# A nanobody against a Patescibacteria transcriptional regulator

A lone arginine stands in a loop at the end of a helix, offering a binder a positive charge, hydrogen-bond donors and a long stem to lean against. It marks one edge of a site, otherwise rich in lysines and hydrophobic residues, on a transcriptional regulator from the Patescibacteria group. The binder is a nanobody (VHH). All structures and binding effects here are inferred by computation, and none has been observed experimentally.

The target sequence, possibly one domain of the protein: MTTLVRPSKSCILLKRLGRNIRRVRKQKTLSQYKLADLFHINRSYLAEVEKGKENPTVKFLYKIAKVMRVKVEELTENM

The starting nanobody: EVQLVESGGGLVQPGGSLRLSCTASGMSSPLFIMGWYRQAPGNQRELAATITVVDSANYADSVKGRFTISRDKNTVYLQMNSLKPEDTAVYYCHLEEISLRHPDENYWGQGTQVTVSS

Backbone model:
């Protein structure tokens, strides 16, 4: 019986994605302020993405990967 | 409008050094990748070195260990050491402007001749 809400697959995936974005950001020694400034996005939005509470666009992921010189797969690993 | 101001280049003997610089202005985004591509006569333009605004550099295998790219704000420098005749080419400054609001845009300088000959 599945009458109670279980964490959605997308919620789990978003948390993993957010952790990977944070990891890559920290590997490049970037603050959330600096990364948000570079992409002209709201810092609180970036914070929510890193916590898995916001769904970033595919465009955002590719451009982060491009600028950080990482493969997109590193952002999506363990998803 | 994005403008790229190049300097450096010239004629040097094998084993010599040259330093190229390129200053960008007019960007609408603080997010960009800059560097140099080079084109020898009869060949396709190829990457030599690029650097991002987070100072992540990328080099062609043919120049690794000899060329060093660096950045100071909107100016990039390419230190070219241990030059070989094979490095003879026109070196084009390149900027890729990156934005979430529009497609990435590419800009090219006029080119700077580097000639390595005895």
């Amino acid at each position: 019986m599945t009458t109670l809400v279980r964490p959605s697959k997308s919620c789990i995936l978003l948390k993993r994605l957010g952790r990977n974005i944070r990891r890559v950001r920290k590997q490049k020694t970037l603050s959330q302020y600096k990364l948000a400034d570079l992409f002209h996005i709201n810092r609180s939005y970036l914070a929510e993405v890193e916590k898995g509470k916001e769904n970033p666009t595919v465009k955002f992921l590719y451009k982060i990967a491009k600028v950080m010189r990482v493969k997109v797969e590193e952002l999506t690993e363990n998803m | 409008e994005v403008q790229l101001v190049e300097s450096g280049g010239g004629l040097v003997q094998p084993g010599g050094s040259l330093r190229l610089s390129c200053t960008a202005s007019g960007m609408s985004s603080p997010l960009f990748i800059m560097g140099w591509y080079r084109q020898a006569p009869g060949n396709q333009r190829e990457l030599a070195a690029t650097i991002t605004v987070v100072d992540s550099a990328n080099y062609a295998d043919s120049v690794k260990g000899r060329f060093t790219i660096s950045r100071d704000k909107n100016t990039v420098y390419l230190q070219m050491n241990s030059l070989k005749p094979e490095d003879t080419a026109v070196y084009y400054c390149h900027l890729e402007e990156i934005s979430l609001r529009h497609p990435d845009e590419n800009y090219w300088g006029q080119g700077t001749q580097v000639t390595v000959s005895s």

Numbering runs sequentially along each chain and follows no antibody scheme. Of the nanobody's three binding loops, CDR1 lies against the target's Leu38 and Phe39, CDR2 against Val67 and that arginine, Arg69, and CDR3 along the helix bearing Lys59, Lys63 and Lys66. Substitutions are always in the nanobody. Each design is built on and compared with the current lead, initially the starting sequence.

## The CDR3 tip and the CDR2 face

The first design has serine in place of Arg101 and asparagine in place of His102, and computed binding goes down. In the current lead, Arg101 only grazes the target's His40, while the backbone of His102 hydrogen-bonds to its Lys63. Neither contact obviously needs the original side chain, and the variant cannot be placed reliably, so the loss is unexplained.

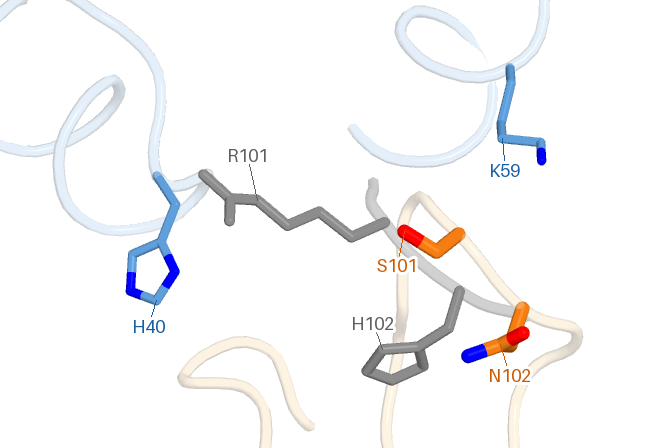
Serine in place of Arg101 and asparagine in place of His102, with the target's His40 and Lys59; in close-ups, old side chains are gray, new ones orange and target residues blue. Only one of the repeated predictions is pictured each time, with dashes for its possible hydrogen bonds; only those that persist from model to model count as bonds in the text.

Aspartate in place of Thr52 makes the modelled interaction much weaker. This CDR2 threonine hydrogen-bonds to the backbone of the target's Val67 and rests against Val67 and Arg69. The new arrangement is uncertain, but aspartate lacks both the hydroxyl donor and the methyl group, and a charge is probably costly in so close a fit, even beside an arginine.

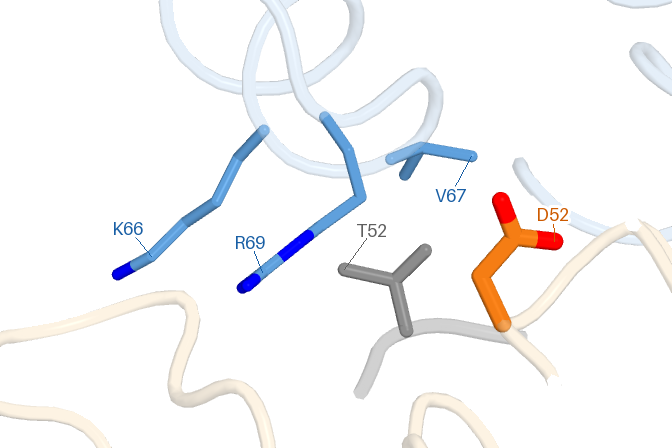
Aspartate in place of Thr52, with the target's Lys66, Val67 and Arg69.

Tyrosine in place of Ser56, together with arginine in place of Leu100, is predicted to destabilize the complex severely. Ser56 hydrogen-bonds to the target's Lys28 and touches Arg69. Leu100, in CDR3, nestles among the target's Phe39, Phe60, Lys59 and Lys63. No dependable pose emerges, but crowding at 56 and a positive charge between lysines at 100 are both plausible causes.

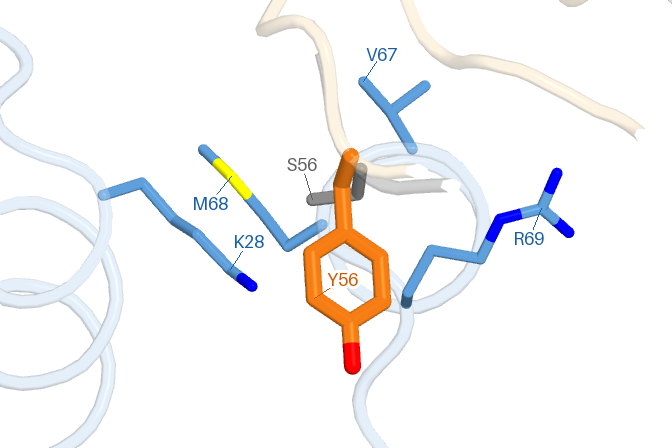
Tyrosine in place of Ser56, laid onto the earlier design's pose, with the target's Lys28, Val67, Met68 and Arg69.

A design with isoleucine in place of Leu31 and phenylalanine in place of Ser56 is inferior by the score. Leu31, in CDR1, meets a hydrophobic patch formed by the target's Leu38, Phe39 and Val67. Isoleucine keeps that chemistry but branches nearer the backbone, while phenylalanine again puts a ring beside the target's Arg69. With the geometry unresolved, either could be responsible.

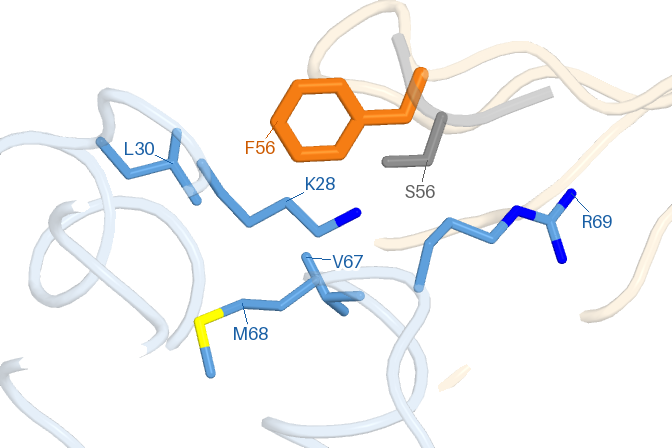
Phenylalanine in place of Ser56, with the target's Lys28, Leu30, Val67, Met68 and Arg69.

With glutamine in place of Ile51 and isoleucine in place of Val53, computed binding falls sharply. Ile51 hardly reaches the target's Arg69, and Val53 lies against its Leu38. The variant's contacts are unknown. Position 51 usually faces into a nanobody's own core, so a polar residue might unsettle CDR2, though the extra carbon at 53 may also matter.

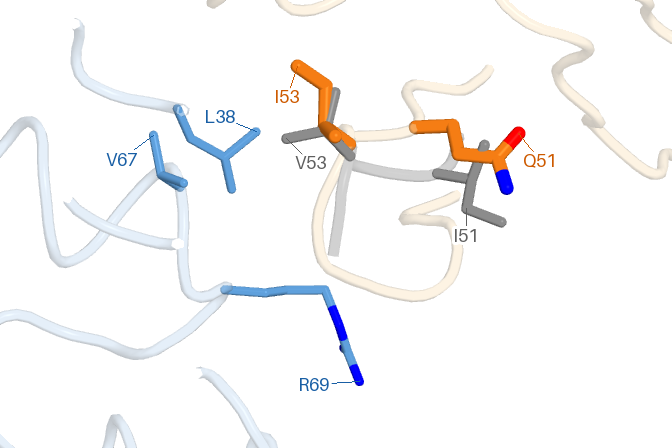
Glutamine in place of Ile51 and isoleucine in place of Val53, with the target's Leu38, Val67 and Arg69.

Next come lysine in place of Thr52 and glycine in place of Ser56, and the modelled interaction gets far weaker. Both hydroxyls that bonded to the target, at Val67 and Lys28, are gone, and no convincing pose results. Lysine brings a positive charge toward the target's Arg69, and glycine may loosen the loop. Along with the aspartate result, this suggests that 52 wants a small, neutral side chain.

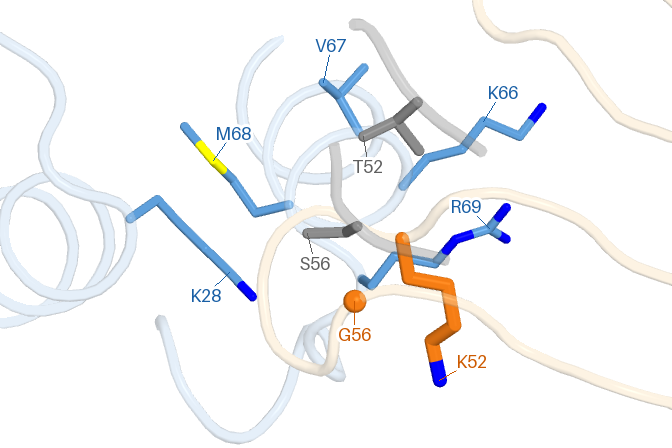
Lysine in place of Thr52 and glycine in place of Ser56, laid onto the earlier design's pose, with the target's Lys28, Lys66, Val67, Met68 and Arg69.

## CDR1 and the hydrophobic surfaces

Serine in place of Pro30 is predicted to destabilize the complex. The proline ring in CDR1 sits against the target's Leu38 and His40. Where serine would sit is unclear, but it presumably gives up that nonpolar contact and is too short to find another partner.

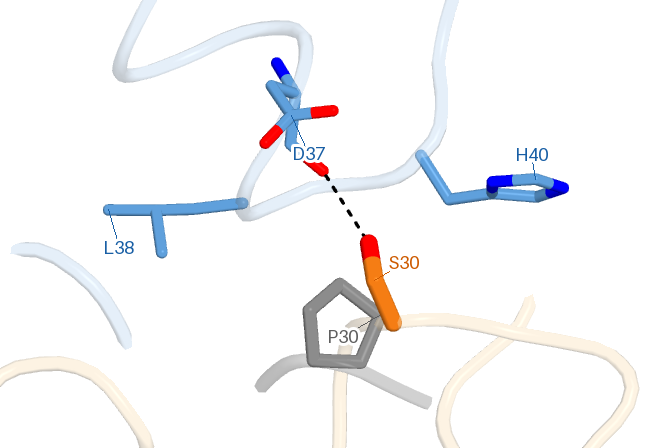
Serine in place of Pro30, with the target's Asp37, Leu38 and His40.

Combining methionine in place of Ser56 with aspartate in place of Leu100 gives a design far inferior by the score, and one whose docking is uncertain. Aspartate might seem suited to the target's Lys59 and Lys63, but the leucine also touches Phe39 and Phe60, which favor a nonpolar partner. Both charges have now fared badly at 100, although each came with a bulky residue at 56.

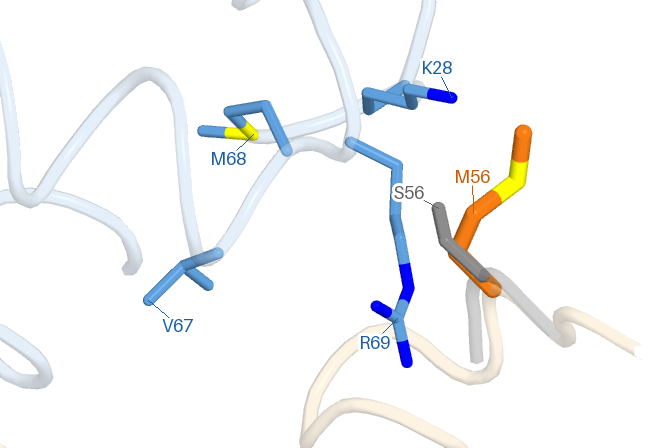
Methionine in place of Ser56, laid onto the earlier design's pose, with the target's Lys28, Val67, Met68 and Arg69.

Computed binding declines with isoleucine in place of Leu31 and alanine in place of Val54. The valine, in CDR2, fits against the target's Leu30, Val67 and Met68, and alanine would probably leave a gap there. Isoleucine may also sit awkwardly against the target's Leu38 and Phe39. The model settles on no clear pose that would separate these ideas.

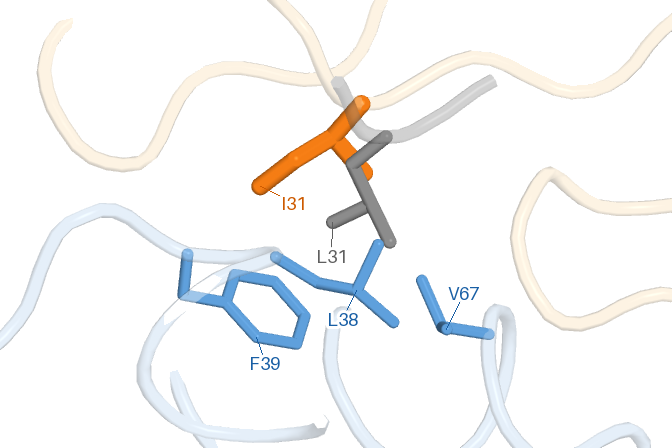
Isoleucine in place of Leu31, with the target's Leu38, Phe39 and Val67.

At the same positions, phenylalanine in place of Leu31 and leucine in place of Val54 weaken the modelled interaction drastically. Both original residues touch the target's Val67, so enlarging them together may overfill the space around it, though there is no trustworthy structure to confirm this. A hydrophobic surface can still be selective about size.

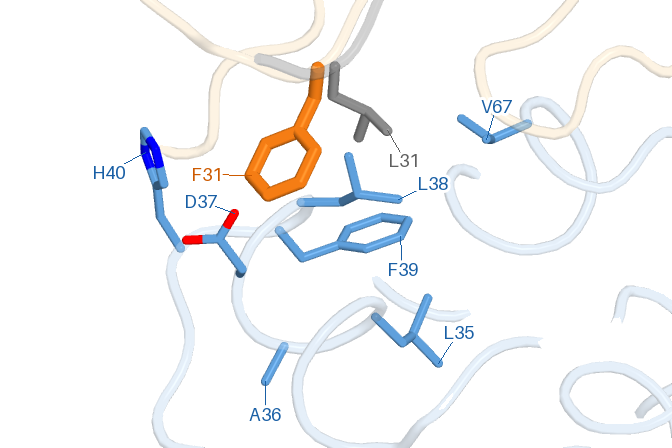
Phenylalanine in place of Leu31, laid onto the earlier design's pose, with the target's Leu35 through His40 and Val67.

## Arg69 and the surrounding contacts

Alanine in place of Ser56, paired with glutamate in place of Asn58, is predicted to stabilize the complex. Ala56 gives up the hydrogen bond to the target's Lys28, but stays against Arg69 and now hydrogen-bonds to it through its own backbone. Where Asn58 merely brushed that arginine, Glu58 lies along it and forms a salt bridge. A small residue and a complementary charge seem to suit this edge, though their shares of the gain are unknown. Both carry forward in what is now the current lead.

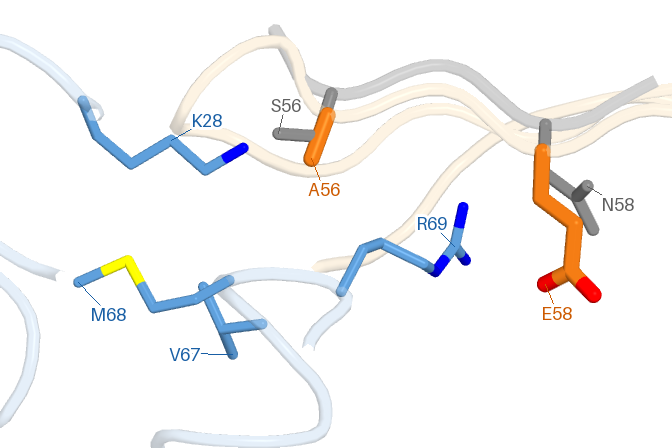
Alanine in place of Ser56 and glutamate in place of Asn58, with the target's Lys28, Val67, Met68 and Arg69.

When the design takes leucine in place of Pro30 and tyrosine in place of Thr50, computed binding drops steeply. Thr50 hydrogen-bonds to the target's Arg69 through both side chain and backbone, and tyrosine would carry its hydroxyl much farther out. The new leucine also replaces proline's contact with the target's Leu38 and His40. The pose is too doubtful to tell which matters more.

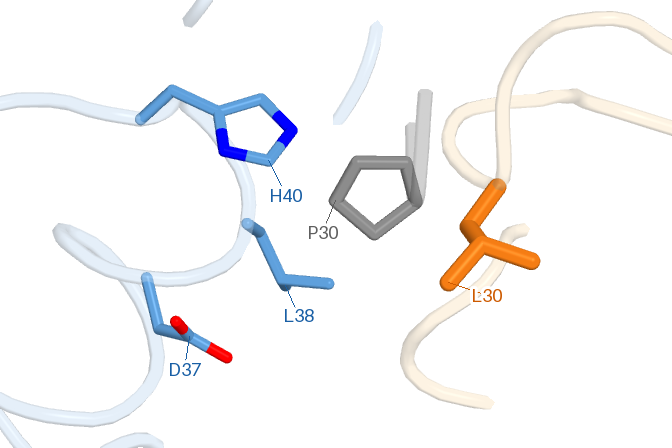
Leucine in place of Pro30, with the target's Asp37, Leu38 and His40.

Isoleucine in place of Val54 is inferior by the score. It keeps valine's contacts with the target's Leu30, Val67 and Met68 and even reaches Lys28, but Ala56 loses its backbone hydrogen bond to Arg69. The extra carbon may nudge CDR2 out of position, so that a contact gained here costs a more useful one nearby.

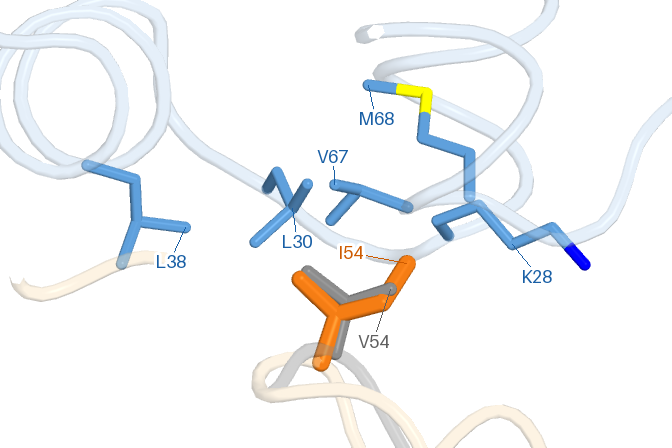
Isoleucine in place of Val54, with the target's Lys28, Leu30, Leu38, Val67 and Met68.

Leucine in place of Val53 and phenylalanine in place of Leu100 are predicted to destabilize the complex greatly. In the current lead, Val53 touches the target's Leu38, and Leu100 fits against Phe39, Phe60 and Lys59. Both substitutions keep the nonpolar character and add bulk, so poor shape is a reasonable guess, although the variant has no well-defined binding mode.

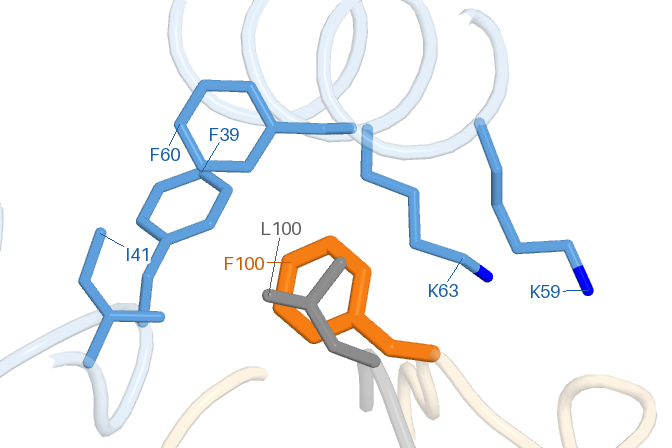
Phenylalanine in place of Leu100, with the target's Phe39, Ile41, Lys59, Phe60 and Lys63.

The modelled interaction becomes much weaker with asparagine in place of Ala56 and aspartate in place of Arg101. Asn56 retains alanine's contacts with the target's Arg69 and adds a hydrogen bond to the Met68 backbone. Asp101 has no consistent partner, whereas arginine at least skimmed the target's His40. These small changes do not explain so large a loss, but they show that an added hydrogen bond is no guarantee of a better prediction.

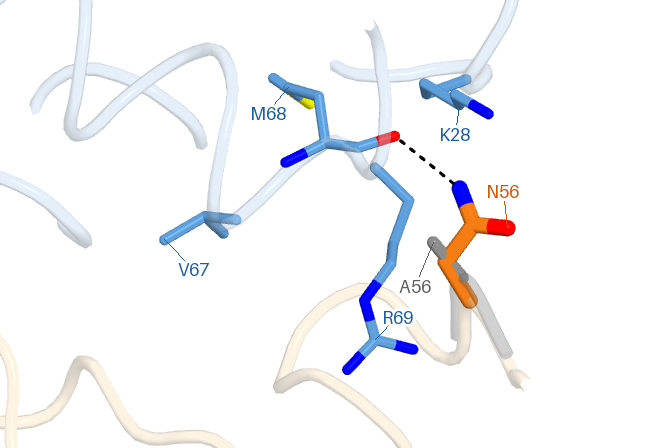
Asparagine in place of Ala56, with the target's Lys28, Val67, Met68 and Arg69.

Leucine in place of Ile51 with aspartate in place of Glu58 sends computed binding far down, and the placement becomes uncertain. Aspartate keeps the charge but is one carbon shorter, so it may fail to reproduce glutamate's salt bridge with the target's Arg69. Ile51 has little contact with the target, so any effect of leucine would probably act through the shape of CDR2.

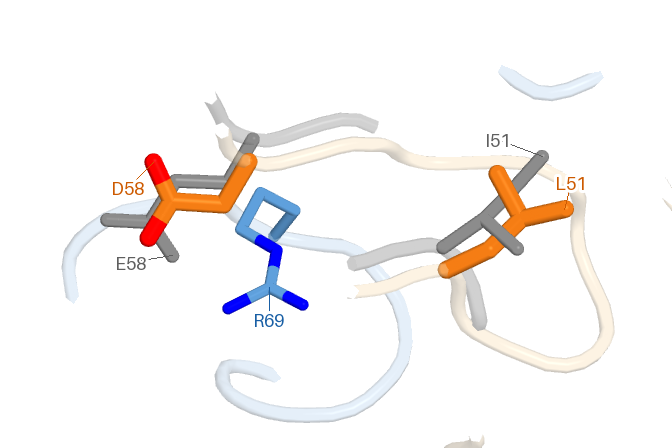
Leucine in place of Ile51 and aspartate in place of Glu58, with the target's Arg69.

## CDR1 and CDR3 around Phe39

With lysine in place of Pro30, the modelled interaction gets stronger. Proline touched the target's Leu38 and His40. Lysine leaves His40, keeps Leu38, and extends along Asp37 to form a salt bridge with this acidic residue in a largely basic site. It seems to supply the reach and charge that serine lacked, and it joins the current lead.

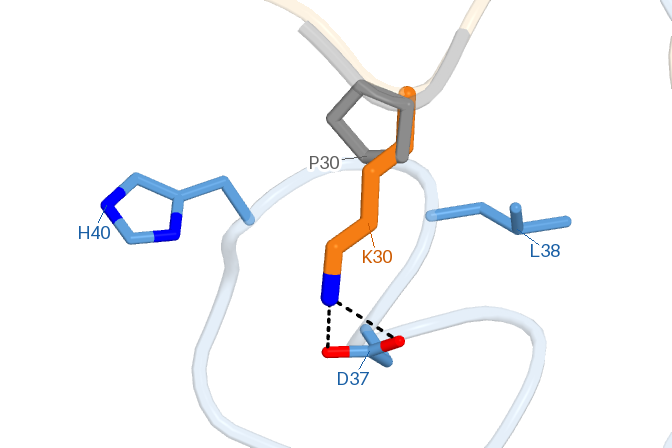
Lysine in place of Pro30, with the target's Asp37, Leu38 and His40.

A design carrying alanine in place of Leu31 and tyrosine in place of Arg101 is superior by the score and becomes the current lead. Ala31 keeps the target's Phe39 but no longer reaches Leu38 or Val67. Tyr101 rests against the target's His40 and hydrogen-bonds to its backbone, as Arg101 did in the preceding lead.

Elsewhere in CDR3, Ile98 now touches the target's Val67, Leu100 trades side-chain contact with Lys59 for Lys63, and Asp104 also lies against Lys63. The smaller residue at 31 may let CDR3 settle in, and tyrosine removes a positive charge facing a basic surface, but neither is tested alone.

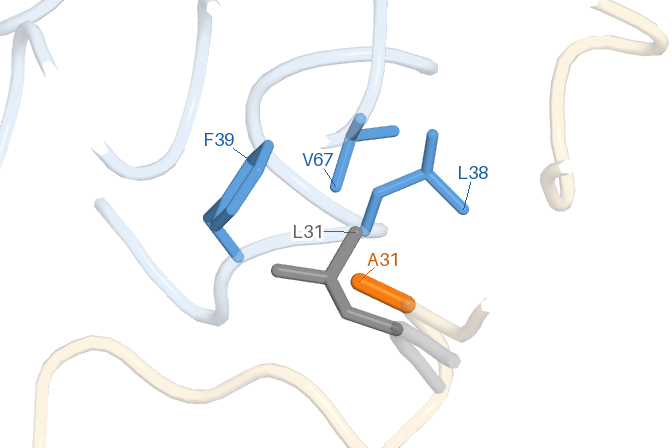
Alanine in place of Leu31, with the target's Leu38, Phe39 and Val67.

Alanine in place of Ile98 and threonine in place of Ser99 produce a large fall in computed binding. Ile98 spans the target's Lys63, Lys66 and Val67, a surface that alanine could hardly cover. Ser99 hydrogen-bonds to Lys63 through its backbone, which a branched threonine might distort. Both explanations are tentative, since the variant cannot be positioned with confidence.

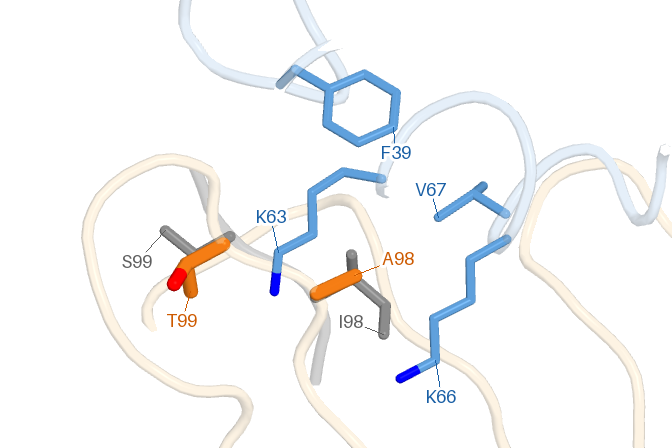
Alanine in place of Ile98 and threonine in place of Ser99, with the target's Phe39, Lys63, Lys66 and Val67.

## What the site asks of a binder

The best design overall carries Lys30, Ala31, Ala56, Glu58 and Tyr101. Its predicted binding is far better than that of the start, and its interface is modelled with confidence.

Its sequence: EVQLVESGGGLVQPGGSLRLSCTASGMSSKAFIMGWYRQAPGNQRELAATITVVDAAEYADSVKGRFTISRDKNTVYLQMNSLKPEDTAVYYCHLEEISLYHPDENYWGQGTQVTVSS

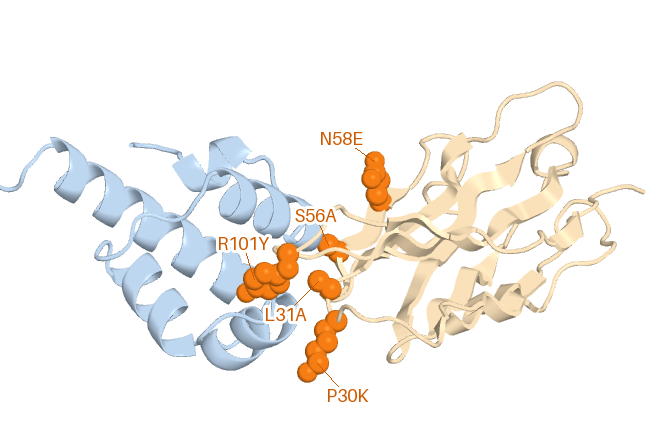
The whole final complex, with the target pale blue, the nanobody pale orange and the side chains that differ from the start as orange spheres.

Around the target's Arg69, the predictions favor small, neutral nanobody residues, Thr50, Thr52 and Ala56, together with the long acidic side chain of Glu58. Opposite the target's Asp37 they favor a long, positive Lys30. The nanobody's Glu96 and Asp104 form salt bridges with the target's Lys66, and Asp104 also with Lys63, although neither is varied here.

Between these charges, the predictions favor closely fitted aliphatic residues: Val53 against the target's Leu38, Val54 against Leu30, Val67 and Met68, Ile98 along Lys63, Lys66 and Val67, and Leu100 against Phe39 and Phe60. A small Ala31 facing the target's Phe39 and an aromatic Tyr101 beside its His40 are favored as a pair.

They disfavor charge at nanobody positions 52 and 100, added bulk at 31, 50, 53, 54, 56 and 100, shorter side chains at 54, 58 and 98, and changes to Ile51. The firmest lessons concern 30, 52 and 54, where single substitutions isolate the effect, while the rest depend on paired changes.